Substitutions in a minibinder against a Chitinophaga outer membrane protein

The target was an outer membrane protein from Chitinophaga with a beta-barrel domain, and the sequence used may represent only one domain of it.

Target sequence: MKKILLLALLFVSMLPTYAQTSIGIIGGYNRTEVHFSNSYSVGYLDKSSASLWRAGLIADHHLWKKIYLQPQLLLNAKGENSKAFDDTRPGYVYFNESISRLLYLELQSNFIFKQQWGKGSFFAGAGPYIGRGIKGRDYDKGYVIIDNQKSDFDTKTDIIFSSKQGEENKAAYQKPYDAGLSFQAGYELQNGLFFNAVYSLGLSNLGYDSEVKVKNNYFGLSVGYFFKKFN

The site comprised several strands and their adjoining loops, offering aromatic and aliphatic side chains, exposed backbone and scattered charges. The binder was a helical miniprotein of 83 residues. Every structure and effect described here was predicted, and none was measured.

Starting binder sequence: DEEEELRELIEVLEEAVENVDKTFNLSLLGRVIYGLIGFGAGDLRIYINKLVDAYDKGDKEKFAKILKKLVKKYKKALEKLQQ

In the starting model, the binder's second helix lay against target Val144, Ile146, Ser151 and Phe153. The end of that helix and the following loop met the target stretch from Gln165 to Ala172. The third helix faced target Tyr40, Arg89, Tyr92 and Tyr94, while the first and fourth helices supplied salt bridges. Each mutant was compared with the parent, meaning the best design up to that point.

The first mutant changed aspartate 43 to valine, in the loop between the binder's second and third helices. Predicted binding was greatly reduced. Asp43 had hydrogen-bonded to target Gln165 and rested against Ala172, whereas valine only grazed them. The backbone hydrogen bond from binder Phe39 to target Lys170 also disappeared. A branched, nonpolar side chain cannot replace a carboxylate as a hydrogen-bond acceptor, and it may also have distorted the loop.

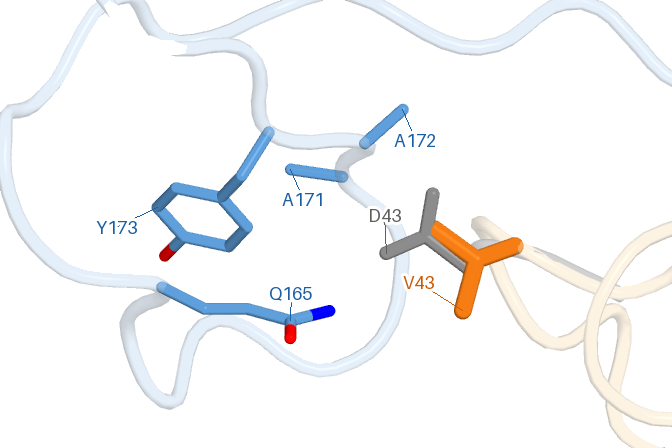
Aspartate 43 to valine, with the old side chain in gray, the new one in orange, and target Gln165, Ala171, Ala172 and Tyr173 in blue. These views use one predicted model apiece and draw its polar contacts as dashes; the description keeps to bonds found in a majority of the models.

In the binder's first helix, glutamate 5 to serine left predicted binding essentially unchanged. The salt bridge with target Lys170 was lost, and the short serine found no lasting partner. Binder Asp53 also gave up its hydrogen bond to the backbone of target Ser41. Neither interaction seemed to matter much, and the parent was retained.

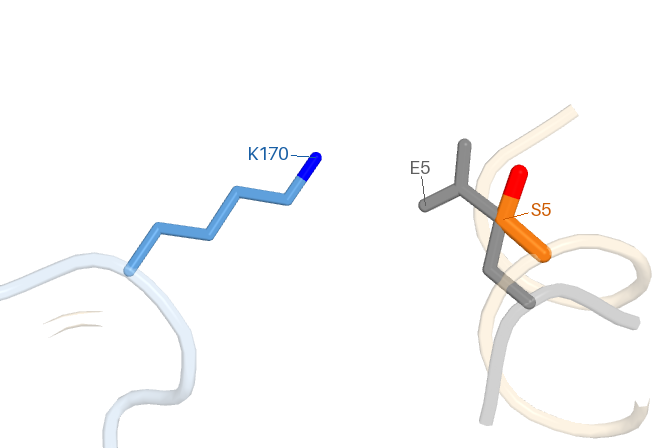
Glutamate 5 to serine, shown with target Lys170.

Glycine 42 to tryptophan, in the binder loop, made the design much less likely to bind, by the model. Gly42 had formed a main-chain hydrogen bond with the backbone of target Asn169. The mutant could not be placed reliably on the target, so its contacts were unknown. A bulky indole probably had no room where the two backbones approached so closely.

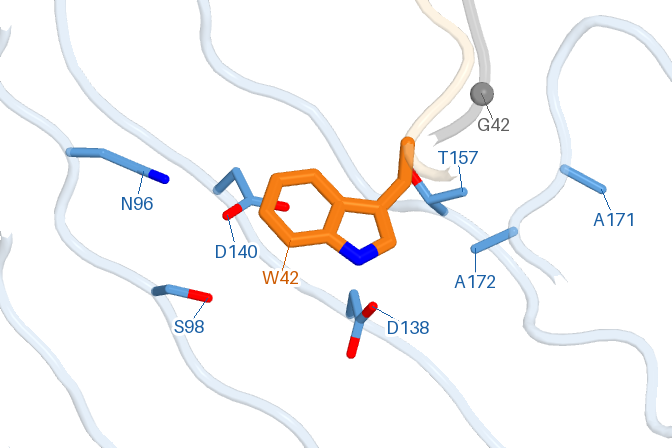
Glycine 42 to tryptophan, overlaid on the parent's pose, with target residues including Asn96, Ser98, Thr157, Ala171 and Ala172.

The next substitution, phenylalanine 39 to tyrosine in the binder's second helix, improved predicted binding. The residue still lay against target Asn169 and Lys170 and kept its backbone hydrogen bond to Lys170, but now also hydrogen-bonded to Asn169. Elsewhere, binder Glu2 gained a salt bridge with target Lys170, and binder Lys73 came against target Asn169. The added hydroxyl plausibly suited this polar loop while preserving the ring's packing. This mutant became the parent.

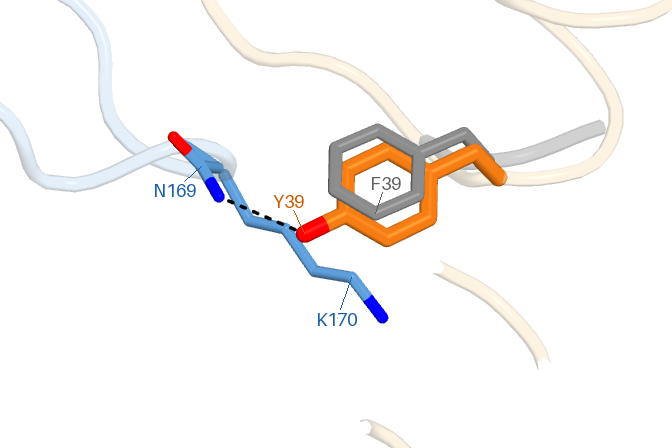
Phenylalanine 39 to tyrosine, beside target Asn169 and Lys170.

With aspartate 43 to leucine in the binder loop, predicted binding fell sharply. In the new parent, Asp43 touched target Ala172 and hydrogen-bonded to the backbone of Tyr173. Leucine kept the first contact but not the bond, and binder Ile37 lost contact with target Ser151. Both hydrophobic replacements had removed a hydrogen bond here, suggesting that packing alone was insufficient.

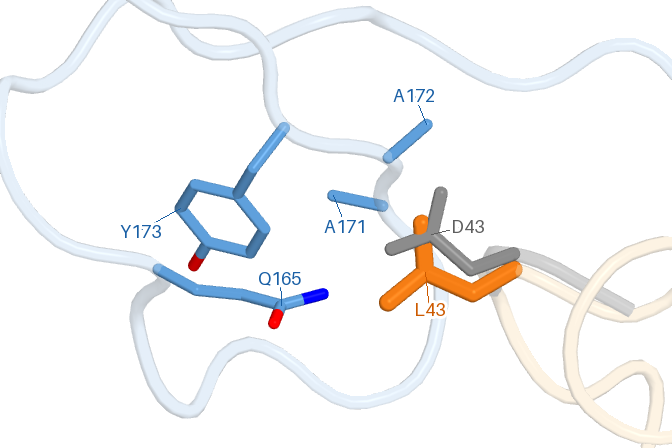
Aspartate 43 to leucine, with target Gln165, Ala171, Ala172 and Tyr173.

Lysine 76 to arginine, in the binder's fourth helix, made no appreciable difference to predicted binding. Arginine preserved the salt bridge to target Glu167, though it did not pack against that residue as lysine had. Either positive group appeared adequate, and Lys76 stayed.

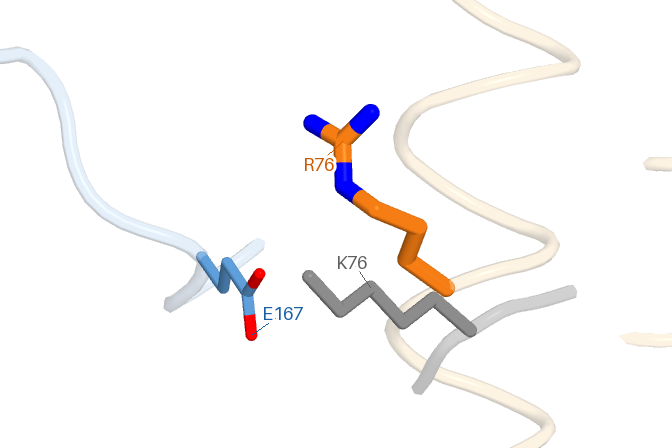
Lysine 76 to arginine, opposite target Glu167.

Changing isoleucine 48 to valine in the binder's third helix reduced predicted binding. Both side chains contacted target Tyr94, and binder Ile33 even gained a contact with target Val144, so the contacts did not explain the result. Valine is one carbon smaller and may have filled the space against the aromatic ring less completely.

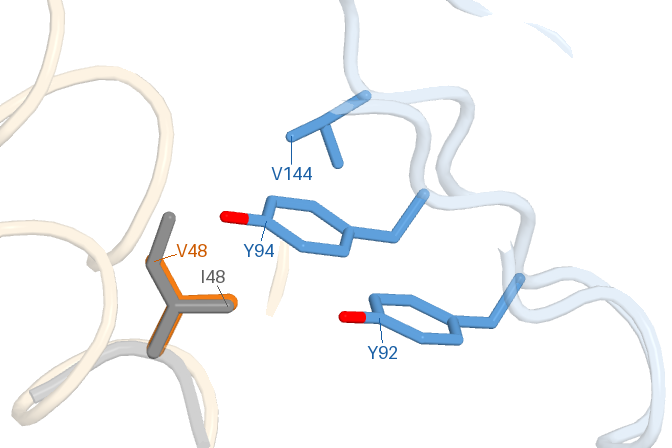
Isoleucine 48 to valine, near target Tyr92, Tyr94 and Val144.

Farther along that helix, aspartate 56 to glutamine gave a mutant about as likely to bind as the parent, by the model. The neutral amide remained against target Arg89 but could not keep the salt bridge. That charge pair was apparently dispensable. The substitution was not carried forward.

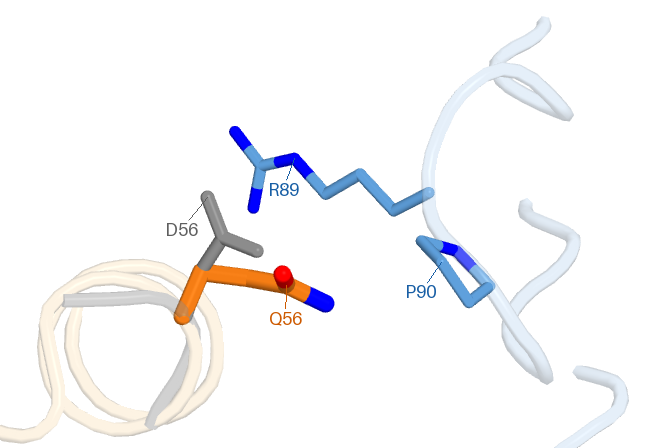
Aspartate 56 to glutamine, with target Arg89 and Pro90.

Lysine 80 to arginine, near the end of the binder's fourth helix, left predicted binding about the same. Each side chain formed a salt bridge with target Glu167. As at position 76, the shape of the cation seemed unimportant, and the lysine was kept.

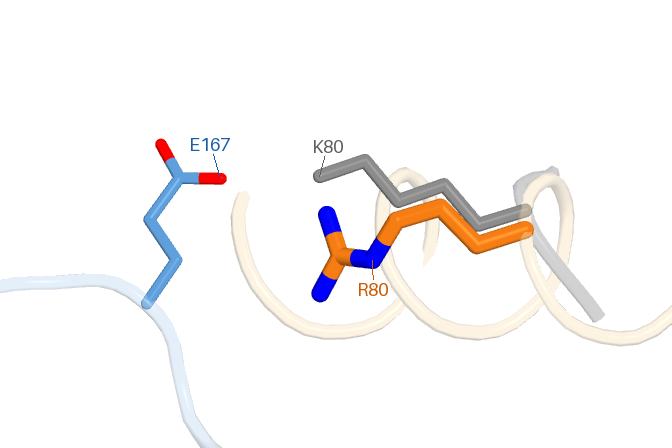
Lysine 80 to arginine, shown with target Glu167.

Tyrosine 34 to valine, in the binder's second helix, caused a large reduction in predicted binding. The parent's tyrosine lay across target Ile146, Gln149 and Ser151 and hydrogen-bonded to the backbones of the first two. Valine scarcely reached Ile146 and Ser151. Binder Leu26, Leu29 and Val52 also lost their respective contacts with target Asp147, Ile146 and Arg89, although Leu26 picked up target Tyr92. Removing the ring and hydroxyl together probably loosened the surrounding interface, but their separate contributions could not be resolved.

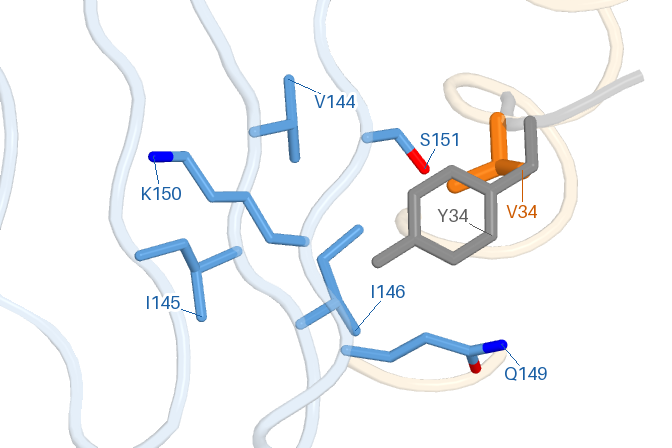
Tyrosine 34 to valine, with target residues including Ile146, Gln149 and Ser151.

Glutamate 5 to serine was then repeated in the binder carrying Tyr39. Predicted binding was again effectively unchanged. The salt bridge to target Lys170 vanished with no stable contact in its place, supporting the inference that it contributed little. The parent kept Glu5.

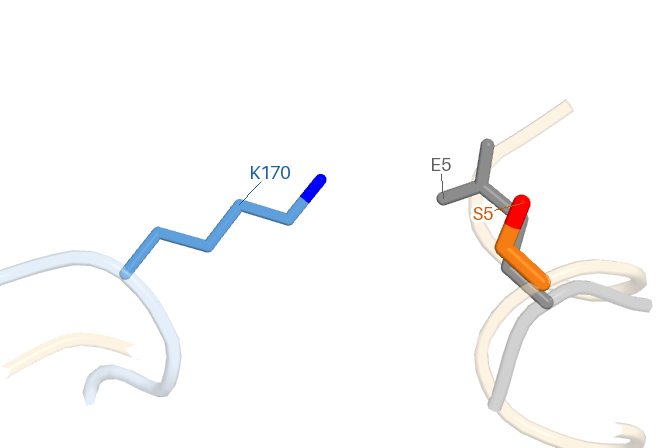
Glutamate 5 to serine in the Tyr39 binder, beside target Lys170.

In the binder loop, glycine 42 to alanine made binding less likely, by the model. Alanine retained the main-chain bond to target Asn169 and added contacts with Lys170 and Ala171, while binder Leu44 reached target Phe153. However, binder Asp43 lost its hydrogen bond to the backbone of target Tyr173. Even a methyl group may have shifted the loop enough to cost more than the extra packing returned.

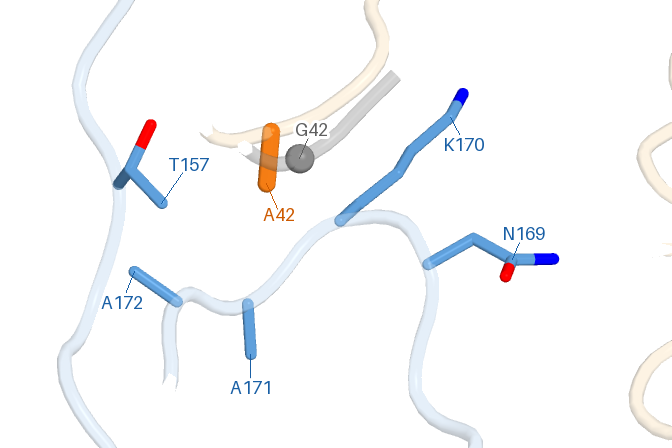
Glycine 42 to alanine, with target Thr157 and Asn169 through Ala172.

The next mutant combined asparagine 49 to tyrosine with aspartate 53 to histidine, both in the binder's third helix. Predicted binding was improved. Asn49 had no persistent target contact in the parent, whereas Tyr49 settled against target Phe36 and Tyr94. His53 lay against target Tyr40, as the aspartate had. The new aromatic packing was a plausible explanation, but neither substitution was examined alone, so the gain could be assigned only to the pair. Both entered the parent.

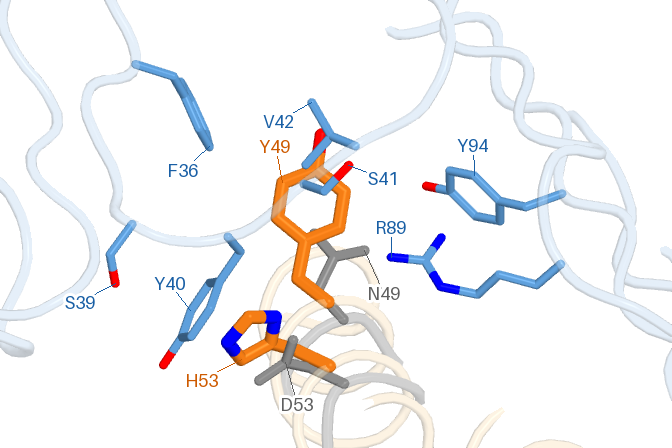
Asparagine 49 to tyrosine and aspartate 53 to histidine, with target residues including Phe36, Tyr40 and Tyr94.

Glycine 42 to proline in the binder loop was paired with histidine 53 to serine in the third helix, and predicted binding was reduced. Proline touched target Lys170, Ala171 and Ala172, but the main-chain bond to Asn169 was gone. Binder Asp43 lost its contacts with target Ala172 and Tyr173, and binder Tyr39 no longer packed against target Asn169, although binder Glu2 gained a hydrogen bond to it. Ser53 only brushed target Tyr40. Proline restricts the backbone and has no amide hydrogen, which could have upset the loop, but the smaller side chain at position 53 may also have contributed.

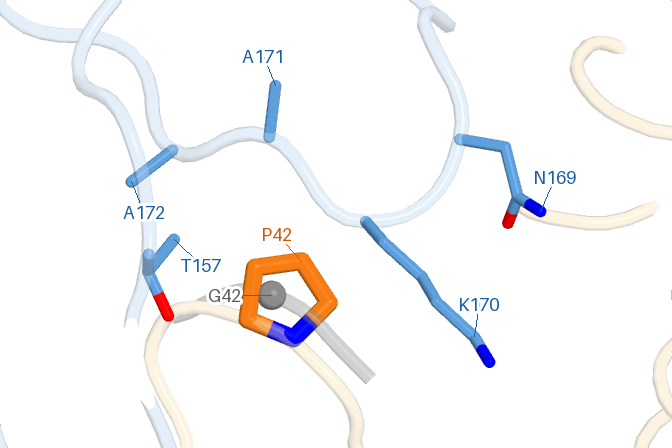
Glycine 42 to proline, with target Thr157 and Asn169 through Ala172.

Aspartate 56 to tyrosine, in the binder's third helix, made the design more likely to bind, by the model. Tyrosine gave up the salt bridge but stayed against target Arg89, extended to Pro90 and Tyr92, and hydrogen-bonded to the Pro90 backbone. Binder Tyr49 also gained contacts with target Asn38 and Ser41. Since glutamine had removed the charge with little effect, the benefit probably came from the ring's broader packing and the hydroxyl's reach. The substitution was kept.

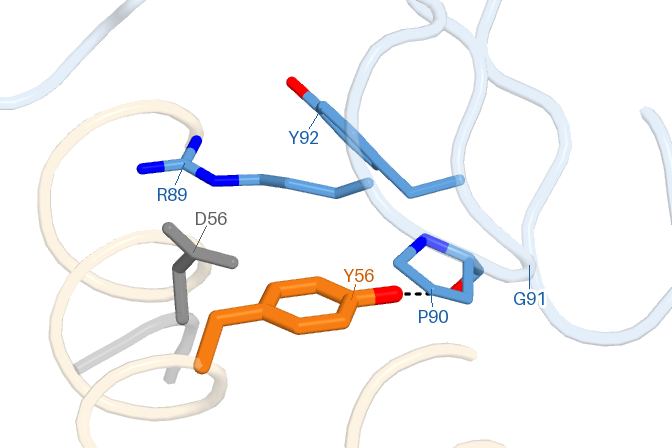
Aspartate 56 to tyrosine, beside target Arg89, Pro90, Gly91 and Tyr92.

That mutant was the best design overall. It carried phenylalanine 39 to tyrosine, asparagine 49 to tyrosine, aspartate 53 to histidine and aspartate 56 to tyrosine. Its predicted binding was greatly improved over the start, and its interface was modelled with confidence.

Final binder sequence: DEEEELRELIEVLEEAVENVDKTFNLSLLGRVIYGLIGYGAGDLRIYIYKLVHAYYKGDKEKFAKILKKLVKKYKKALEKLQQ

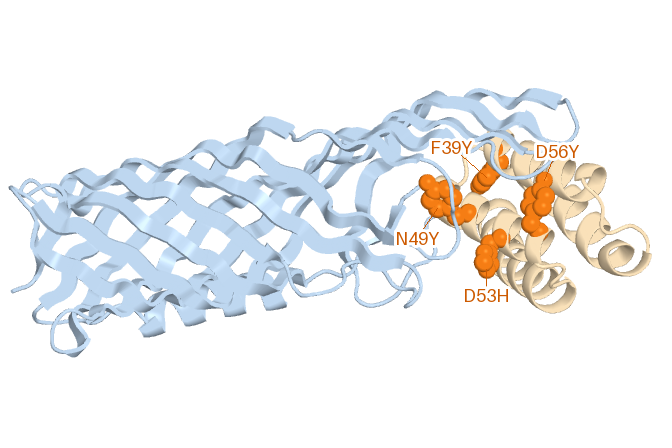
The final complex, with the target in pale blue, the binder in pale orange and the side chains that differ from the start as orange spheres.

Taken together, the predictions favored aromatic side chains on the binder's second and third helices, particularly tyrosines able to pack and hydrogen-bond at once. Tyr39 did both at target Asn169, and Tyr56 did both at target Pro90. Binder Tyr49 and His53 were favored as a pair against target Phe36, Tyr94 and Tyr40. Isoleucine was preferred to valine at binder position 48, facing target Tyr94. Tyrosine was strongly preferred to valine at position 34, although it retained only its contact with target Ser151 in the final model.

In the binder loop, the predictions favored glycine at 42 and aspartate at 43, which bonded to the backbone of target Asn169 and Tyr173, respectively. The salt bridges examined offered little leverage: those at binder positions 5 and 56 could be removed, and lysine and arginine served about equally at 76 and 80. By the model, the changes to avoid were a residue larger than glycine at 42, a hydrophobic side chain at 43, and shorter side chains at 34 and 48.